Q: The target is a Streptomyces winged helix-turn-helix domain-containing protein: MQETVRRPGRPRDPRVIARDETIYQLIADGRRTRSELAACTGLDRTAVQLSCQRLHRAGRIRQCLVNGSVSWSVADGTPCP

The starting antibody Fv, numbered sequentially along each chain, is: VH: QVQLVQSGAEVKKPGASVKVSCKASGYTFTSPFSHWVRQAPGQGLEWIGKIIPLIGVAHFNQKFEDRATLTVDRSTSTVYMELSSLRSEDTAVYYCAKIGRRGNSYWGQGTTVTVSS VL: DIQMTQSPSSLSASVGDRVTITCRTSGNESGYLAWYQQKPGKAPKLLIYNYKKLADAVPSRFSGSGSGTDYTLTISSLQPEDFATYYCQHTDGVKVTFGGGTKVEIK

Predicted complex (target, then binder):
């Protein structure tokens, strides 16, 4: 027996979906930091971080430490380089 | 495999504009960057700019910022480069390309644009 | 925008020679450097990416090296199909610059 009625979730903004997929494609092209992603997309650093967090929660990307900085890589099951 | 097919040769007068198309096939149009590079007769390669087709964000060589426009039609997987206020020194072969950080790159066949009075 | 100085602008060599081409960037900026080969009437072909990595299907006689501002393309034993013009290409992740090119001609 359901104790509460849940409202249908709002559809995700198509612009956010396109942005997240763009961020993924850039990371798949080669590992990148948040700053590199912001520079090449023109997005602010907060928007890039939110995209990366969504992609990470979805299991598509992972963080790697490269030269003392955090970068994003594809989550393909291999260790960080 | 990725193929980039460009529109045909153009002949223009000084002061006109030209719009060159680049249609991608074989992969999704959502590849990270579509670049435009030109080469004047007997000269080297010159980068014009790039666009991220999925979000429409573009970056330009400073030399072209005032005259170049990059647009995308995602429904046809086609990127467009428009160059306005043409001069004779804009005579060149114009290439579209997919250039990334991986061990391959993909280039269109080139489009000859001739600007003459 | 970064400037690229590529040298020499041309060179003559024989089959079997070792050929060295250099590129210098105008600053110490981090970025990606690539090398391209272009034959007359053809689009450029990627040879080396990330300054030292061979592109797909490129023969091992091609190698890249360098760091900071100074980069080198080496052909260890020149073959007949290697007579072409070579370009270096730098990107800072946002903008791209090509070197002026090096024409490698048969001696």
């Amino acid at each position: 027996m359901q104790e509460t009625v849940r409202r249908p979730g709002r559809p995700r903004d198509p612009r956010v979906i396109a942005r997240d997929e763009t961020i993924y494609q850039l990371i798949a092209d080669g590992r990148r930091t948040r700053s590199e992603l912001a520079a090449c997309t023109g997005l602010d650093r907060t928007a890039v971080q939110l995209s990366c967090q969504r992609l990470h929660r979805a299991g598509r990307i992972r963080q790697c430490l490269v030269n003392g900085s955090v970068s994003w890589s594809v989550a393909d099951g291999t260790p960080c380089p | 495999q990725v193929q980039l097919v460009q529109s045909g040769a153009e002949v223009k007068k000084p002061g006109a504009s030209v719009k060159v198309s680049c249609k991608a096939s074989g992969y999704t149009f959502t590849s990270p960057f579509s670049h435009w590079v030109r080469q004047a007769p007997g000269q080297g390669l010159e980068w014009i700019g790039k666009i991220i087709p999925l979000i429409g964000v573009a970056h330009f060589n400073q030399k072209f910022e005032d005259r170049a426009t990059l647009t995308v039609d995602r429904s046809t997987s086609t990127v467009y480069m428009e160059l306005s206020s043409l001069r004779s020194e804009d005579t060149a072969v114009y290439y579209c390309a997919k250039i990334g950080r991986r061990g391959n790159s993909y280039w269109g066949q080139g489009t000859t644009v001739t600007v003459s009075s | 925008d970064i400037q690229m100085t590529q040298s020499p602008s041309s060179l003559s060599a024989s089959v079997g020679d070792r050929v060295t081409i250099t590129c210098r960037t105008s600053g110490n900026e981090s970025g990606y450097l690539a090398w391209y080969q272009q034959k007359p009437g053809k689009a450029p072909k990627l040879l080396i990416y990330n300054y030292k990595k061979l592109a797909d299907a490129v023969p091992s006689r091609f190698s890249g090296s360098g760091s900071g501002t100074d980069y080198t393309l080496t052909i260890s034993s020149l073959q007949p199909e290697d007579f072409a013009t070579y370009y270096c290409q730098h990107t800072d992740g946002v903008k791209v610059t090509f070197g002026g090119g090096t024409k490698v001609e048969i001696k």

A: All structures and binding effects here are predicted, not measured, and may be mistaken.

Q: If heavy I52L/I99E goes in, is the complex more or less stable?

A: Less stable, by prediction. Heavy Leu52 touches target Thr22 and Thr41, as isoleucine did. Heavy Glu99 replaces a noncontacting residue and puts negative charge near target Asp29, while heavy Arg101 loses hydrogen bonds to target Asp29 and Arg31. Repulsion is a plausible cause. The start remains the running best.

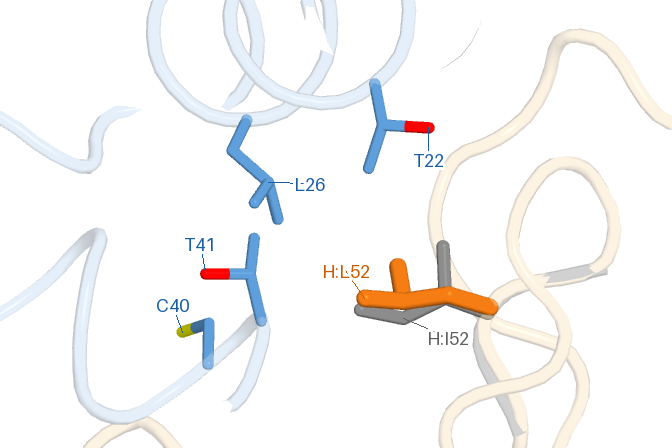
Heavy I52L is shown with the old side chain gray, the new orange, and target Thr22, Leu26, Cys40 and Thr41 blue. In every panel, a dashed line is a polar contact in that particular model; only those that persist from model to model count as bonds in the text.

Q: What is the expected effect of heavy S31T/F33Y with light T91D?

A: It is expected to enhance binding, and becomes the running best. The contacts don't explain why. Neither heavy 31 nor light 91 steadily touches the target, before or after. Heavy Tyr33 keeps target Leu26 but loses Cys40, and heavy Ile52, His59 and Arg101 also lose contacts.

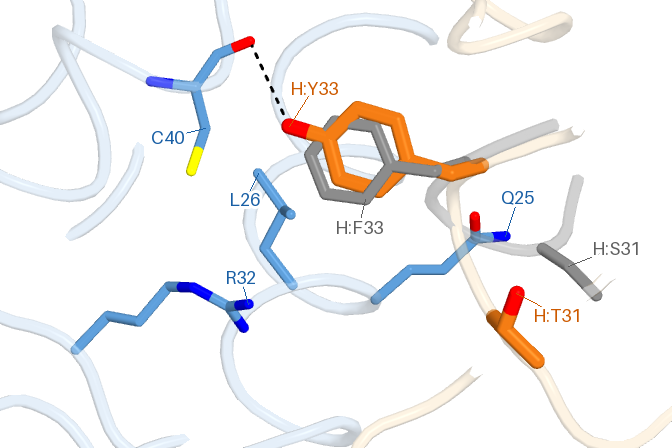
Heavy S31T/F33Y is shown with target Gln25, Leu26, Arg32 and Cys40.

Q: Might adding heavy I52L with light V94N make binding poorer?

A: No; predicted binding improves, and both mutations carry forward. Heavy Ile52 touched only target Thr22, whereas leucine, branching farther from the backbone, also reaches Leu26 and Thr41. Light Asn94 gives up valine's contact with target Ala39. Heavy His59 packs against target Cys40 and moves its hydrogen bond from that residue's backbone to Ala39's. Fuller nonpolar packing may explain the gain, though neither mutation is isolated.

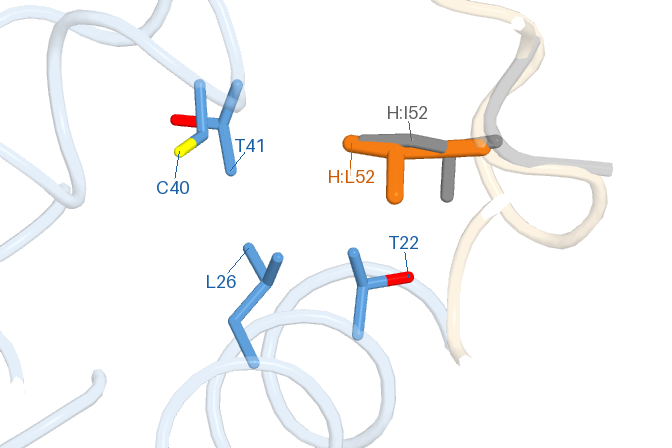
Heavy I52L is shown with target Thr22, Leu26, Cys40 and Thr41.

Q: Can heavy L54Y/I55Q/V57L be regarded as beneficial?

A: No, it is predicted to be very detrimental. Heavy Ile55 nestled against target Ala18, Arg19, Thr22 and Thr41, a patch glutamine only grazes. Heavy 54 trades target Glu21 for Ala18, while heavy 57 keeps Thr41. A polar amide probably replaces isoleucine's hydrocarbon surface poorly.

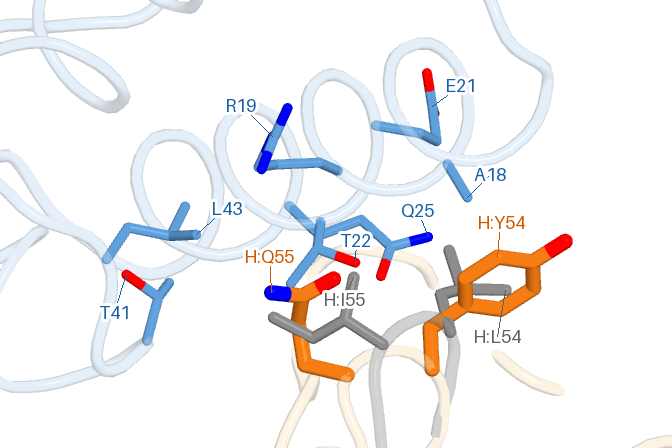
Heavy L54Y/I55Q is shown with target Ala18, Arg19, Glu21, Thr22 and Thr41.

Q: Is heavy I55Q/R101H worth synthesizing for tighter binding?

A: No, it is expected to bind far worse. No reliable pose emerges, so its contacts are unknown. It removes heavy Ile55 again, along with heavy Arg101, which lay against target Asp29.

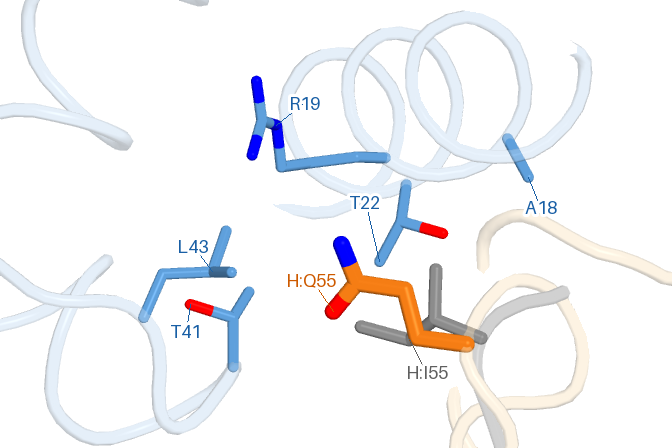
Heavy I55Q is overlaid on the earlier pose, with target Ala18, Arg19, Thr22 and Thr41.

Q: Up, down or flat: binding after heavy T30H/L54P?

A: Down, in the prediction. Heavy 30 still touches target Ala28. Heavy Pro54 meets target Thr22 instead of Glu21, and heavy Ile55 loses target Ala18. Proline's constrained backbone may reshape this loop.

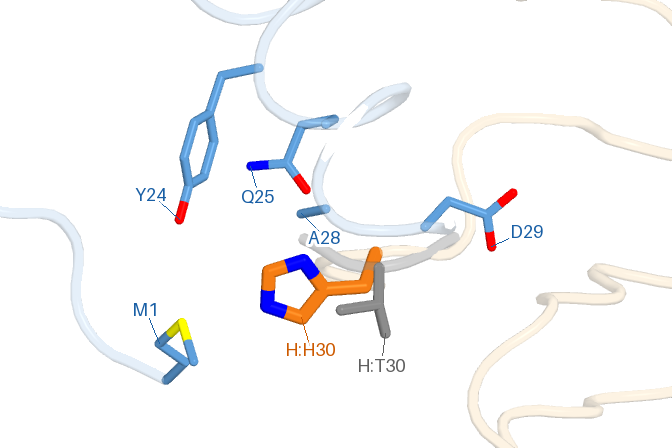
Heavy T30H is shown with target Tyr24, Gln25, Ala28 and Asp29.

Q: Would heavy P32E/G100I make the complex more or less stable?

A: Much less stable, as modelled, with no dependable pose. Heavy Pro32 rested on target Gln25, Leu26 and Asp29, and heavy Gly100 skimmed Asp29. Glutamate might repel that aspartate, and isoleucine might crowd it.

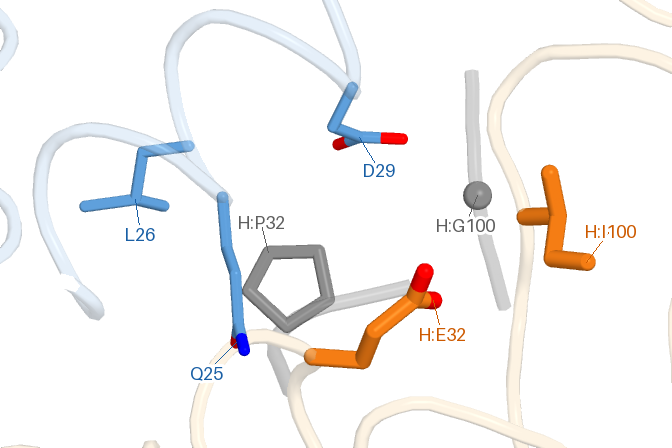
Heavy P32E/G100I is overlaid on the earlier pose, with target Gln25, Leu26 and Asp29.

Q: What effect should heavy R101V with light G93P have?

A: Little is expected, so the running best stays. Heavy Val101 keeps arginine's packing and hydrogen bond with target Asp29, and adds Gly30. That bond uses the binder's backbone, so it needs no arginine. Light Pro93 lies against target Ala39 and Cys40, where glycine hardly reached, but extra contacts bring no clear net gain.

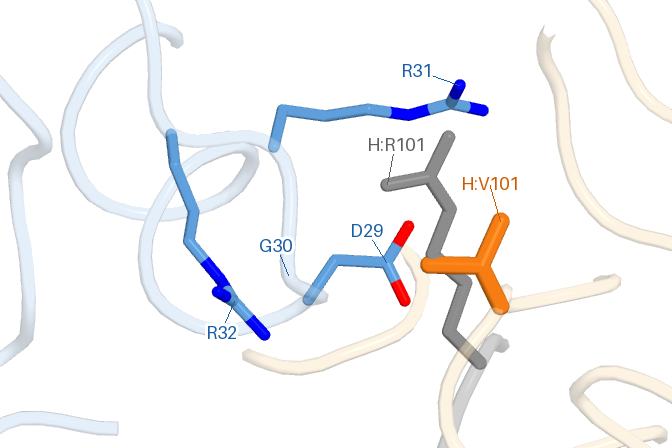
Heavy R101V is shown with target Asp29, Gly30, Arg31 and Arg32.

Q: Might the heavy T30V/L52W mutant bind more poorly?

A: Yes, far poorer binding is expected. Heavy Trp52 keeps target Thr22 and Leu26 but loses Thr41, and heavy Val30 leaves target Ala28. The pose shifts, costing heavy Pro32, Leu54 and Ile55 contacts along the target helix. Tryptophan may be too bulky for leucine's space.

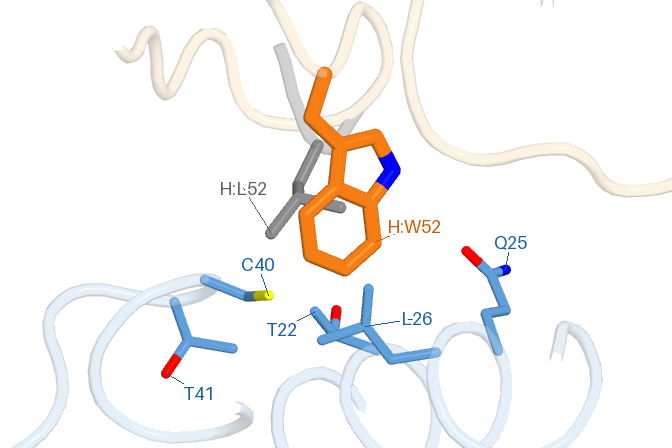
Heavy L52W is shown with target Thr22, Leu26 and Thr41.

Q: Does heavy L52V/L54K benefit target engagement?

A: No, the predicted harm is large. The shorter heavy Val52 loses target Thr22, Leu26 and Thr41, merely brushing Cys40. Heavy Lys54 scarcely reaches target Glu21, where leucine packed, so opposite charges do not guarantee a salt bridge.

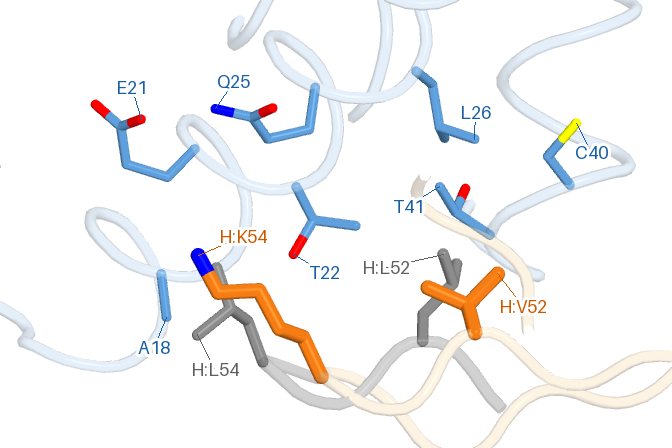
Heavy L52V/L54K is shown with target Glu21, Thr22, Leu26, Cys40 and Thr41.

Q: For tighter binding, is heavy L52I/L54I worth making?

A: No, predicted binding is far worse. Heavy Ile52 retains only target Thr22, heavy 54 moves from target Glu21 to Ala18, and heavy Ile55 loses that alanine. Size and hydrophobicity are conserved, which suggests that branching matters.

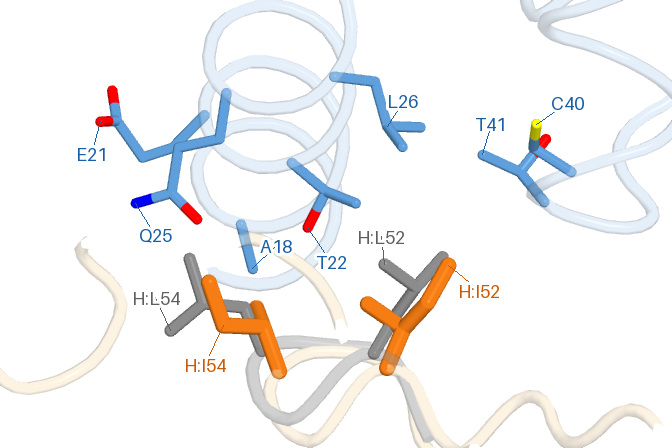
Heavy L52I/L54I is shown with target Ala18, Glu21, Thr22, Leu26 and Thr41.

Q: Is binding up, down or flat after heavy F29V/I55N/R101K?

A: Sharply down, as computed. Heavy Val29 loses the ring's contacts with target Tyr24 and Ala28. Heavy Asn55 exchanges broad packing for a hydrogen bond to target Thr41's backbone, and heavy Lys101 touches target Asp29 without the earlier hydrogen bond. The new bond apparently cannot repay these losses.

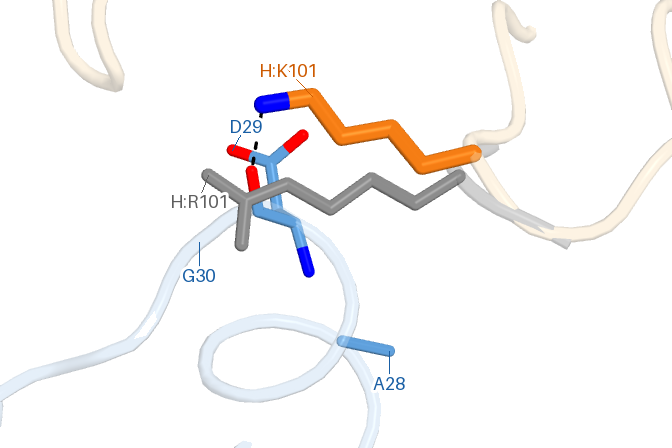
Heavy R101K is shown with target Ala28, Asp29 and Gly30, the old binder overlaid on the new pose.

Q: With heavy F29S/P32F/I55L, is the complex more or less stable?

A: Far less stable, by prediction. Heavy Ser29 loses target Tyr24 and Ala28, heavy Phe32 loses target Gln25 and Leu26, and heavy Leu55 loses target Ala18. Packing thins all along the helix, so no single mutation can be blamed.

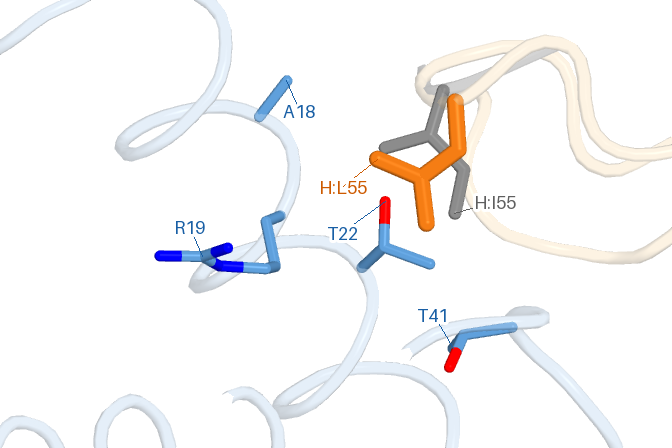
Heavy I55L is shown with target Ala18, Arg19, Thr22 and Thr41.

Q: How is heavy T30N/Y33F expected to affect binding?

A: It is expected to enhance it, making this the running best. Heavy Asn30 keeps target Ala28. Heavy Phe33 keeps target Leu26 and regains Cys40, whose backbone again hydrogen-bonds to heavy His59. A ring without the hydroxyl may suit this nonpolar spot, although tyrosine arrived in an improved mutant and Asn30 could contribute.

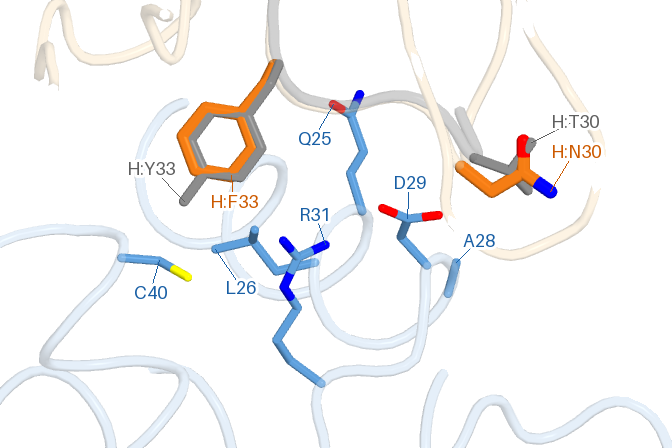
Heavy T30N/Y33F is shown with target Leu26, Ala28 and Cys40.

Q: Might heavy F29I/F33K weaken binding?

A: Yes, much poorer binding is expected. Heavy Ile29 loses target Tyr24 and Ala28. Heavy Lys33 keeps target Leu26 but loses Cys40 and brings positive charge near Arg32. Lost aromatic packing and repulsion may both contribute.

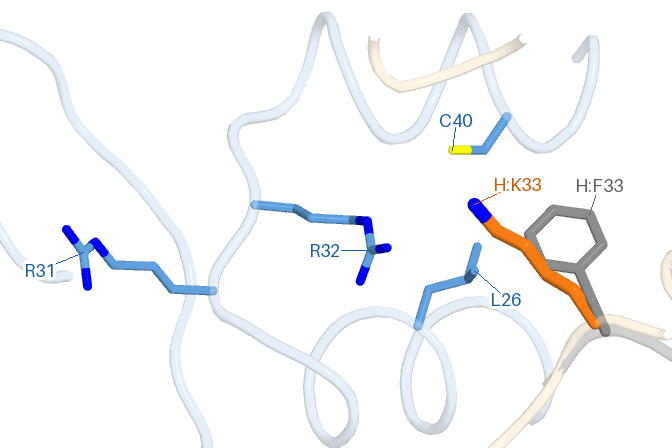
Heavy F33K is shown with target Leu26, Arg31, Arg32 and Cys40.

Q: Can heavy L52I with light G93Y be considered beneficial?

A: No, it is modelled as strongly detrimental. Light Tyr93 reaches target Glu36, whereas glycine only brushed Cys40. Heavy Ile52 again loses target Leu26 and Thr41, supporting a preference for leucine, though the tyrosine may also cost something.

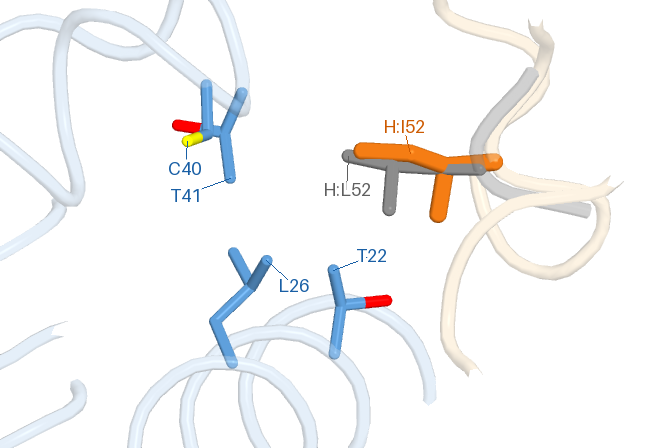
Heavy L52I is shown with target Thr22, Leu26, Cys40 and Thr41.

Q: Is heavy N30Y/H59F worth synthesizing to tighten binding?

A: No, it is predicted to bind far worse, without a trustworthy pose. Phenylalanine cannot supply heavy His59's side-chain hydrogen bonding near target Cys40, and tyrosine might crowd target Ala28, which heavy Asn30 touched. Both explanations are tentative.

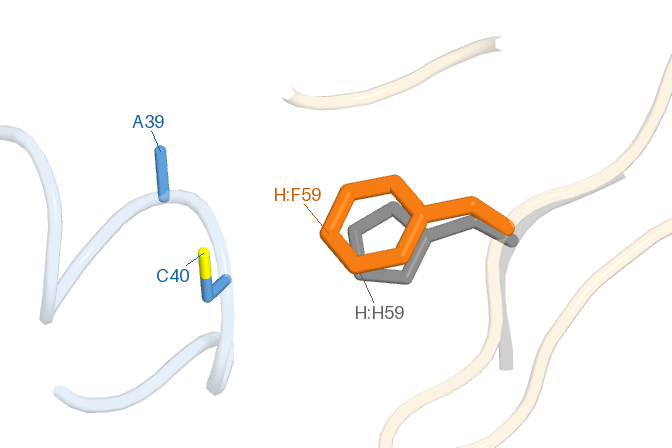
Heavy H59F is overlaid on the earlier pose, with target Ala39 and Cys40.

Q: Which design is best overall?

A: The one carrying heavy T30N/S31T/I52L and light T91D/V94N, with heavy Phe33 restored. It is predicted to bind far better than the start, with a confidently modelled interface: VH: QVQLVQSGAEVKKPGASVKVSCKASGYTFNTPFSHWVRQAPGQGLEWIGKILPLIGVAHFNQKFEDRATLTVDRSTSTVYMELSSLRSEDTAVYYCAKIGRRGNSYWGQGTTVTVSS VL: DIQMTQSPSSLSASVGDRVTITCRTSGNESGYLAWYQQKPGKAPKLLIYNYKKLADAVPSRFSGSGSGTDYTLTISSLQPEDFATYYCQHDDGNKVTFGGGTKVEIK

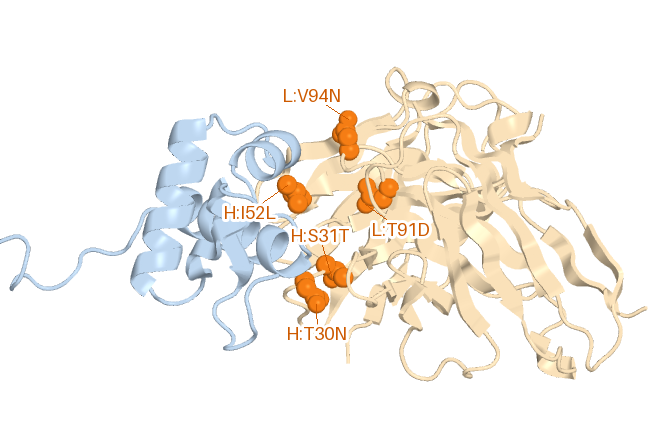
The final complex shows the target pale blue, the binder pale orange, and side chains differing from the start as orange spheres.

Q: What does this target want from a binder?

A: The predictions favor closely fitted nonpolar side chains against its helices: heavy Phe29 on target Tyr24 and Ala28, heavy Pro32 on Gln25 and Leu26, and heavy Phe33 on Leu26 and Cys40. They also favor heavy Leu52 spanning target Thr22, Leu26 and Thr41, heavy Leu54 on Glu21, and heavy Ile55 on Ala18, Thr22 and Thr41. Hydrogen bonds link heavy His59 to target Cys40's backbone, and the backbone of heavy 101 to target Asp29.

Because mutations come in groups, individual preferences are inferred. Still, the predictions argue against acids near target Asp29, lysine at heavy 33, polar residues at heavy 55, and altered size or branching at heavy Leu52 and Leu54.